Reading an antibody interface on a glutaredoxin-like domain

The surface that this antibody Fv covers on its target, a glutaredoxin-like domain (DUF836), is made mostly of helices and loops, with a little strand. It mixes aromatic and aliphatic side chains with charges of both signs. Every structure and every judgment of binding here comes from computation, not from experiment.

Target sequence: MVTLTFLTRADCHLCETARKAIAEAVAGRDVNVDEIDIDSDDDLSGQYGWDVPVVLLNGRQHSFHRVDTDRLSKALAALGA

Starting design: VH: QVQLQESGPGLVKPSETLSLTCTVSGFSISKGFLHWVRQAPGKGLEWLGVIANGRKPYYNTPFTSRLTISVDTSKNQFSLKLSSVTAADTAVYYCARSSDFYFDHWGQGTLVTVSS VL: EIVLTQSPDFQSVTPKEKVTITCRASQSIDDDIHWYQQKPDQSPKLLIKHTSILQSGIPSRFSGSGSGTDFTLTINSLEAEDAATYYCQQFYGRQITFGQGTKLEIK

A model of the two together, with the target as the first chain:
Amino acid sequence: MVTLTFLTRADCHLCETARKAIAEAVAGRDVNVDEIDIDSDDDLSGQYGWDVPVVLLNGRQHSFHRVDTDRLSKALAALGA
Amino acid sequence: QVQLQESGPGLVKPSETLSLTCTVSGFSISKGFLHWVRQAPGKGLEWLGVIANGRKPYYNTPFTSRLTISVDTSKNQFSLKLSSVTAADTAVYYCARSSDFYFDHWGQGTLVTVSS
Amino acid sequence: EIVLTQSPDFQSVTPKEKVTITCRASQSIDDDIHWYQQKPDQSPKLLIKHTSILQSGIPSRFSGSGSGTDFTLTINSLEAEDAATYYCQQFYGRQITFGQGTKLEIK
């Protein structure tokens, strides 16, 4: 099982686009999706504020700002999902 | 209400440092995205850089060696310093706030002329 | 390093005409373009965000469309107060760029 951490912000157009790409890529895969609003934590907001949305796979950054469904699907498959 | 106002000298000599301050009211600069954008006379808009959440600056690539954006959180102000200026740096300088990577608030702008 | 190229650079227009301004990106930016109006001696003003979402307080005669690399701003039935310069703007790879501007003047 792969953990996908999705770092987001409220009222974020790129986050909405990324969410759709993530939903497509994880469909039918053994993936735990953990969505975190970075503005709930000052350290996350400070680290990721200009980079949101961010996708981490098992804690390692996969992408920021834009998510390519095919690229994410390949990365998930490579991790055994 | 969010307001931004630029201040600083209107005249700077070539090779010196252009220095401007933006005073912000209506929100804390520690929680927002604040930018400098300039416009040479008769020309278009040029993004210079941003300071994110009062902490982390990001600069437009051609300016990375000359540009510093900094904050004074106690005064809710952020500043621009542009070193080694030439006549090409003559412009109206705007401070602005972004939301979701578009600009929703702008200062009034201040003209800075680089001349001997 | 995305370049936004607007067309036309300048257009002389008559009130009540439909006006279309284009913005072409050097690579795909999905639907994430924003449009600003700037009148002489004034700060820019946001008109449209995310290609087609009209900013609060902006008249409904303004609209936007497009995707990928090709985007348009449309003014349906131009008014005299719409004489201004218009800019598109995008964000990619931590960088913000503007188009070169389109100036509209009243005939």

Residues are numbered sequentially along each chain, not by an antibody scheme. Antibody positions are introduced with VH or VL, and numbered residues without a chain label belong to the target. Each mutant is made from the template, the best design so far, and compared with it.

VH p.Phe33Val, in CDR-H1, ranks lower than the starting design. The phenylalanine ring rests against target Arg9, Gly49 and Trp50, whereas valine reaches only Trp50. VH Asn53 gains a hydrogen bond to Arg9, but this apparently does not make up for the short, branched replacement. Phenylalanine stays.

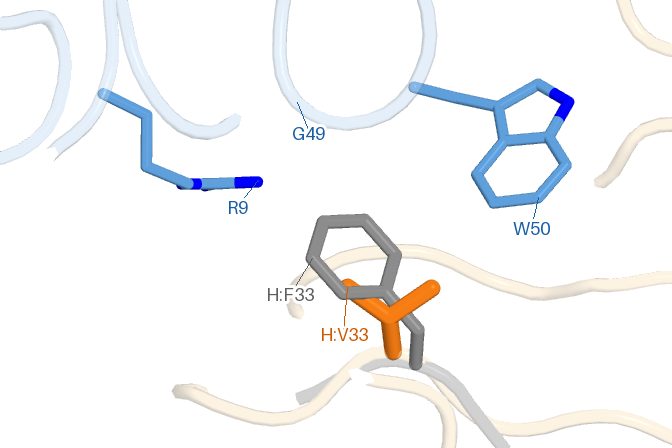
VH p.Phe33Val, with the old side chain in gray, the new one in orange, and target Arg9, Gly49 and Trp50 in blue. Only one of the repeated predictions is pictured each time, with dashes for its possible hydrogen bonds; the discussion ignores those that don't recur across predictions.

VL p.Phe91Asn, in CDR-L3, is expected to hurt. Phenylalanine lies against Leu14, Trp50 and His65, and its backbone hydrogen-bonds to Arg66. Asparagine holds no lasting contact with the target, although VH Phe101 now touches His65. A small polar amide seems a poor substitute for a ring on this largely nonpolar patch.

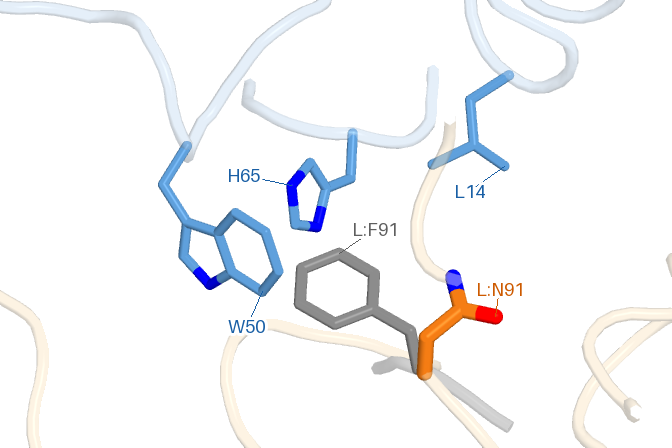
VL p.Phe91Asn beside target Leu14, Trp50 and His65.

With VH p.Tyr58Ser, in CDR-H2, the design scores below the template. Tyrosine is among the side chains gathered around Trp50, and serine only grazes that residue. The likely cost is the loss of a broad aromatic surface against the tryptophan's indole ring.

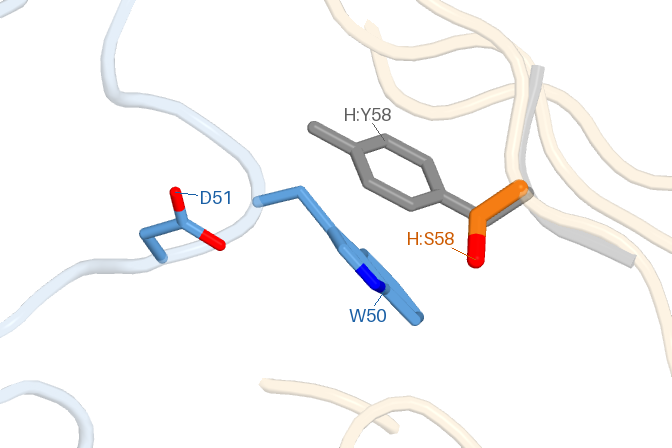
VH p.Tyr58Ser with target Trp50 and Asp51.

VH p.Pro57Ser, also in CDR-H2, ranks higher. Neither proline nor serine keeps in contact with the target, but the neighboring VH Lys56 gains a hydrogen bond to the backbone of Gln47. Proline restricts backbone geometry, so replacing it may let the loop settle more comfortably. This mutant becomes the template.

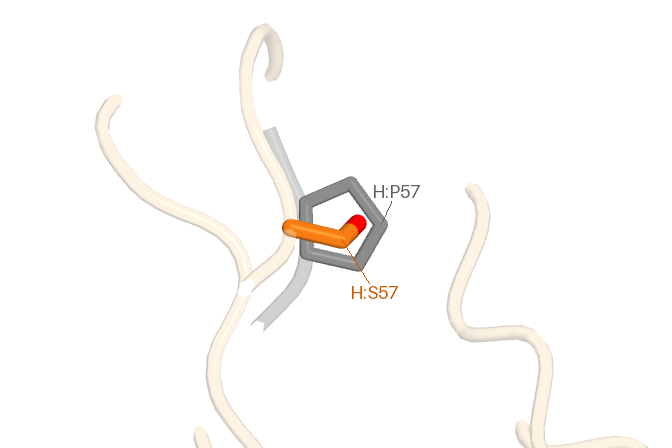
VH p.Pro57Ser, with no target residue near enough to be drawn.

VL p.Arg94Gly, in CDR-L3, scores about level with the new template. Arginine forms a salt bridge with Asp51, leans on Trp50 and Phe64, and hydrogen-bonds to Trp50 through its own backbone. Glycine merely brushes Trp50 and His65. The VH Lys56 bond also goes, as does the packing of VL Asp31 against His13. The contacts do not explain why so much loss is tolerated, and the change is not adopted.

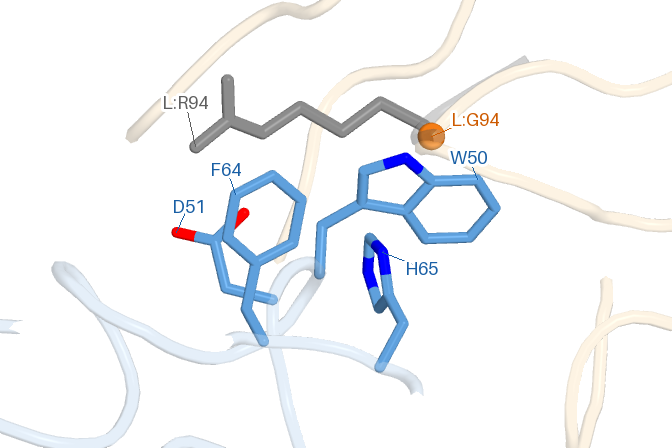
VL p.Arg94Gly near target Trp50, Asp51, Phe64 and His65.

The CDR-H3 mutant VH p.Asp100His is less likely to bind, by the model. Aspartate nestles against Cys12 and His13 and hydrogen-bonds to the His13 backbone. Histidine still touches Cys12 but shifts its other packing and its backbone bond to Asp11. His13 sits at the start of a helix, where exposed backbone NH groups often welcome a carboxylate, which may be why aspartate suits this spot.

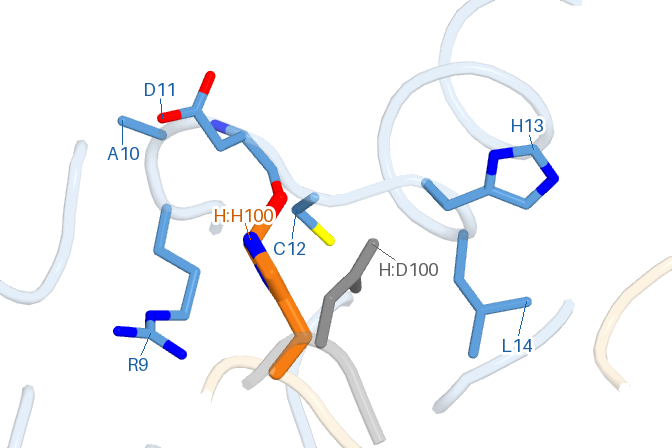
VH p.Asp100His with target Asp11, Cys12, His13 and their neighbors.

VL p.Asp30Leu, in CDR-L1, leaves the ranking essentially unchanged. A salt bridge to Arg66 gives way to simple packing against the same residue. Elsewhere, VL Asp32 comes into contact with Leu14 and the VH Lys56 bond is lost. The gains and losses may roughly cancel, and the template keeps its aspartate.

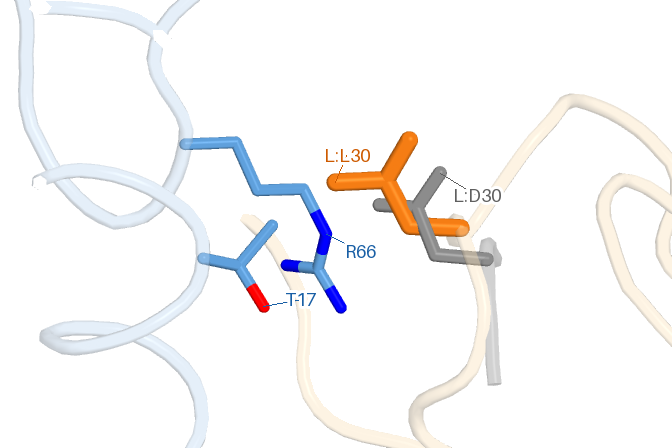
VL p.Asp30Leu beside target Thr17 and Arg66.

VL p.Tyr92Phe, in CDR-L3, is expected neither to help nor to hurt. Either ring lies against Arg66, which suggests that the tyrosine hydroxyl adds little to this contact. With no gain from the change, tyrosine remains.

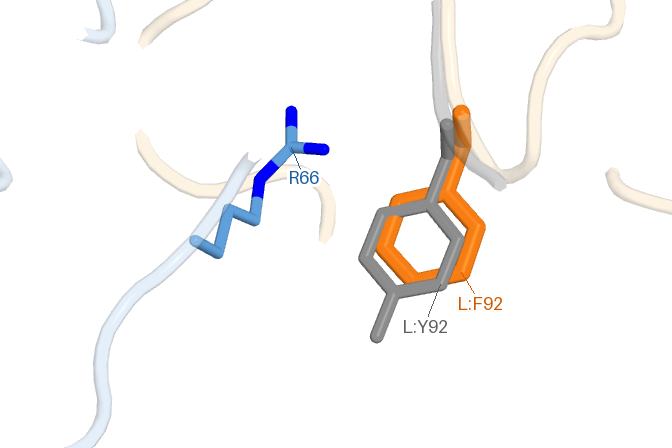
VL p.Tyr92Phe next to target Arg66.

VH p.Ser98Lys, in CDR-H3, scores far below the template. Serine hardly reaches Trp50, while lysine presses against it. At the same time, VH Phe101 loses its packing with Trp50, VH Asp100 its packing with His13, and VH Lys56 its bond to Gln47. The long, charged side chain probably crowds the loop, making its own contact at its neighbors' expense.

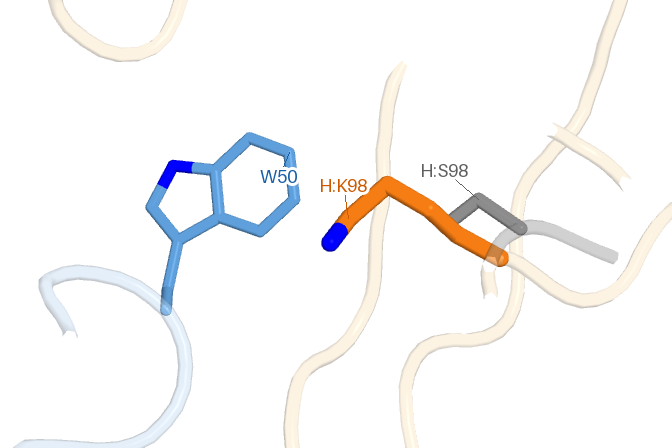
VH p.Ser98Lys with target Trp50.

The mutant carrying VL p.Arg94Glu is expected to be a weaker binder. Glutamate still touches Phe64, but it gives up Trp50 and places a negative charge near Asp51, the former salt-bridge partner. VH Tyr58 gains a hydrogen bond to Asp51, while the VH Lys56 bond disappears. Since glycine is tolerated here, repulsion is a more plausible cause than the missing salt bridge alone.

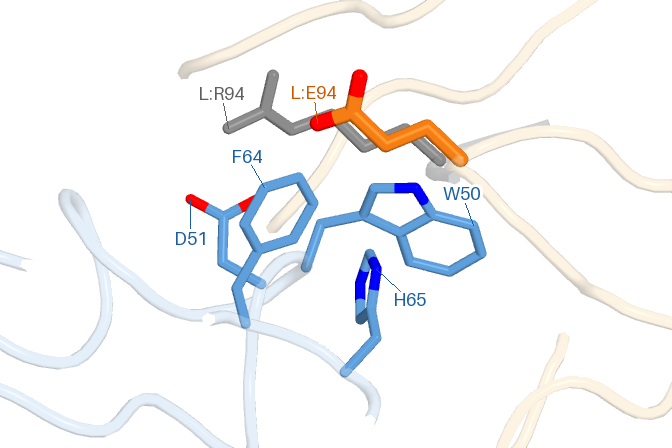
VL p.Arg94Glu among target Trp50, Asp51, Phe64 and His65.

VH p.Asp100Glu ranks lower than the template. Glutamate preserves the charge and the contacts with Cys12 and His13, and even adds a hydrogen bond to the Leu14 backbone. However, VL Phe91 no longer rests on Leu14. The extra methylene may disturb the fit nearby, so an added hydrogen bond need not mean a better design.

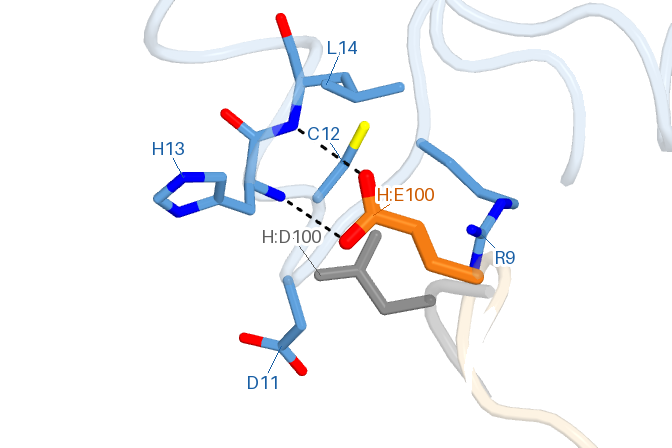
VH p.Asp100Glu with target Cys12, His13, Leu14 and nearby residues.

For VL p.Asp30Ser, the model finds binding about as likely as before. Serine gives up the salt bridge and only skims Arg66. VL Asp32 picks up Leu14, while the VH Lys56 bond and the packing of VL Asp31 against His13 drop out. Together with the leucine mutant, this suggests that the salt bridge from VL position 30 is dispensable. The template is unchanged.

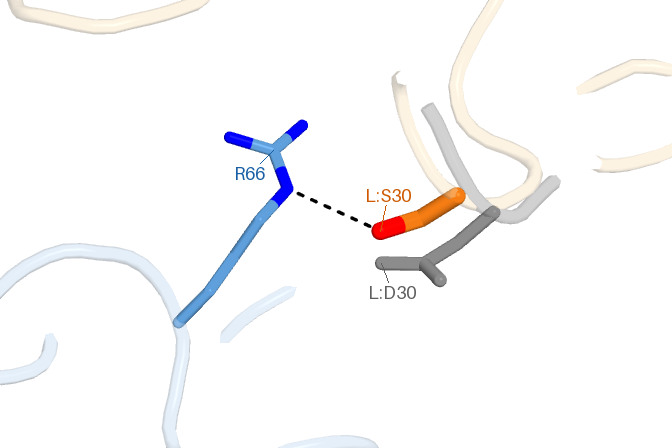
VL p.Asp30Ser near target Arg66.

VL p.Asp32Lys, in the same loop, is expected to hurt. Aspartate pairs with Arg66, whereas lysine lies against His13 and Leu14 instead. VL Phe91 loses its backbone bond to Arg66, and VL Asp31 its packing with His13. A positive side chain probably sits poorly near the arginine, though this mutant cannot separate the effects of charge and size.

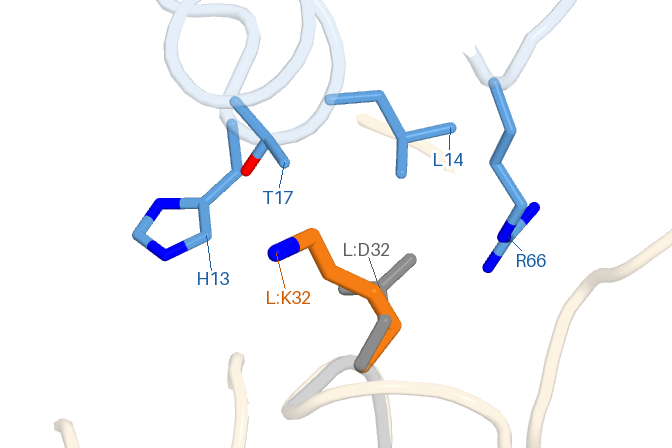
VL p.Asp32Lys with target His13, Leu14, Thr17 and Arg66.

With VH p.Asp100Ile, the design ranks far lower. Isoleucine touches Arg9 in place of Cys12 and His13, and its side chain cannot accept a hydrogen bond. The disturbance spreads: VH His35 and VH Phe101 come away from Trp50, although VH Trp47 now meets it, and the VH Lys56 bond breaks. Losing the polar anchor appears to unsettle the wider interface.

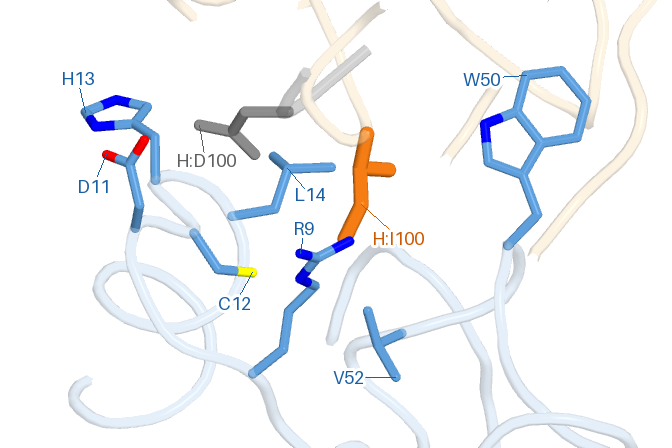
VH p.Asp100Ile amid target residues including Arg9, Cys12, His13 and Trp50.

VH p.Phe33Leu scores on a par with the template and is not carried forward. Like valine, leucine keeps Trp50 but loses Arg9 and Gly49. VH Asn53 trades its hydrogen bonding with Ser45 for packing and bonds to Arg9, while VL Asp31 stops packing against His13. The contacts do not clearly show why leucine fares better than valine did on the earlier template; its greater reach may cover Trp50 more fully.

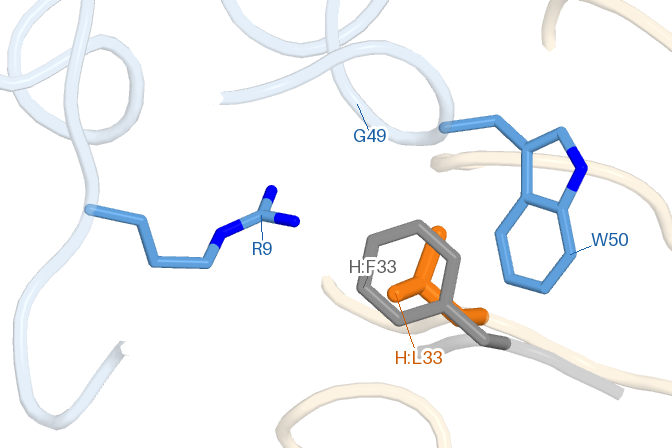
VH p.Phe33Leu beside target Arg9, Gly49 and Trp50.

VH p.Asp100Gly is expected to give a much weaker binder. Without a side chain, the position loses Cys12 and His13 and makes only glancing contact with Arg9 and Trp50. The hydrogen bonds from VH Lys56 and VL Phe91 vanish, along with the packing of VL Asp31 against His13. Every replacement tried here ranks below aspartate, which points to a need for both its carboxylate and its short length.

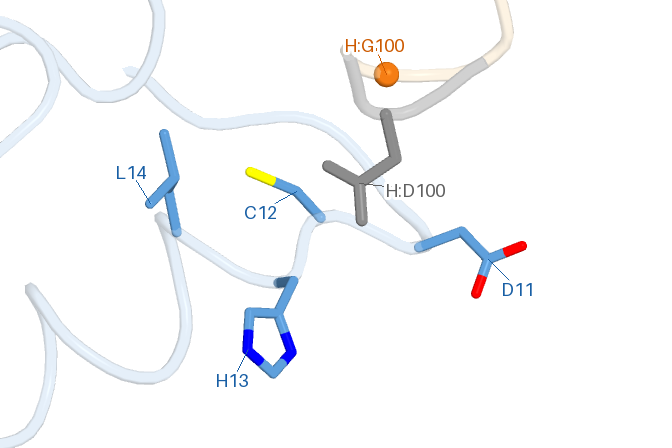
VH p.Asp100Gly with target Asp11, Cys12, His13 and Leu14.

VH p.Phe101Arg, in CDR-H3, is more likely to bind, by the model. Phenylalanine offers nonpolar contact with Leu14 and Trp50. Arginine lets go of Leu14 but still lies along Trp50, and it hydrogen-bonds to the backbones of Trp50 and Val52. Its advantage probably comes from combining a stalk that can pack with a guanidinium tip that can reach backbone carbonyls. This mutant becomes the template.

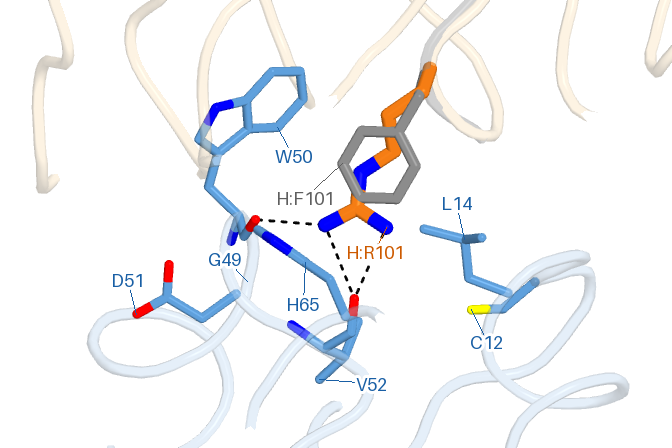
VH p.Phe101Arg with target Leu14, Trp50, Val52 and surrounding residues.

The best design overall is therefore VH p.Pro57Ser/p.Phe101Arg, with VL unchanged. It ranks far higher than the starting design, and its interface is predicted with confidence.

Final design: VH: QVQLQESGPGLVKPSETLSLTCTVSGFSISKGFLHWVRQAPGKGLEWLGVIANGRKSYYNTPFTSRLTISVDTSKNQFSLKLSSVTAADTAVYYCARSSDRYFDHWGQGTLVTVSS VL: EIVLTQSPDFQSVTPKEKVTITCRASQSIDDDIHWYQQKPDQSPKLLIKHTSILQSGIPSRFSGSGSGTDFTLTINSLEAEDAATYYCQQFYGRQITFGQGTKLEIK

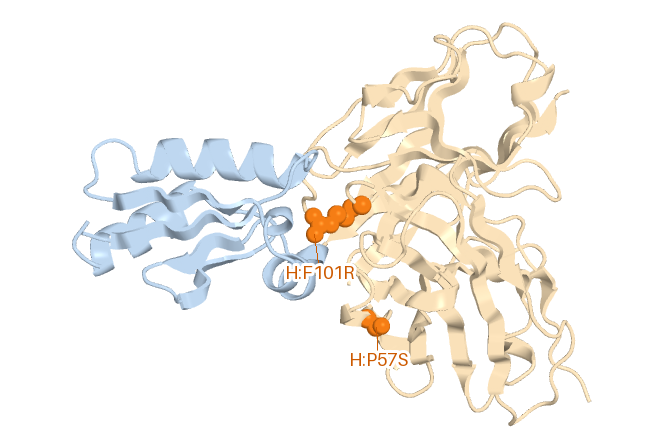
The whole final complex, with the target in pale blue, the antibody in pale orange, and the side chains changed by VH p.Pro57Ser/p.Phe101Arg as orange spheres.

The predictions favor a binder that surrounds target Trp50 with substantial side chains. Aromatic rings do better than small polar groups at VH 58 and VL 91, and phenylalanine or leucine does better than valine at VH 33. They also favor well-placed hydrogen bonds to the target backbone, from aspartate at VH 100 to His13 and from arginine at VH 101 to Trp50 and Val52. Serine is preferred to proline at VH 57, perhaps through loop shape, since the accompanying VH Lys56 bond can be lost without an evident penalty.

Salt bridges appear less important: VL 30 accepts leucine or serine, and VL 94 accepts glycine. Even the bridge from VL Asp32 is absent in the final model. VL 92 can do without its hydroxyl. What the predictions disfavor is glutamate at VL 94 near Asp51, lysine at VL 32 near Arg66, a long lysine in place of the small VH Ser98, and any tested departure from VH Asp100, above all isoleucine or glycine.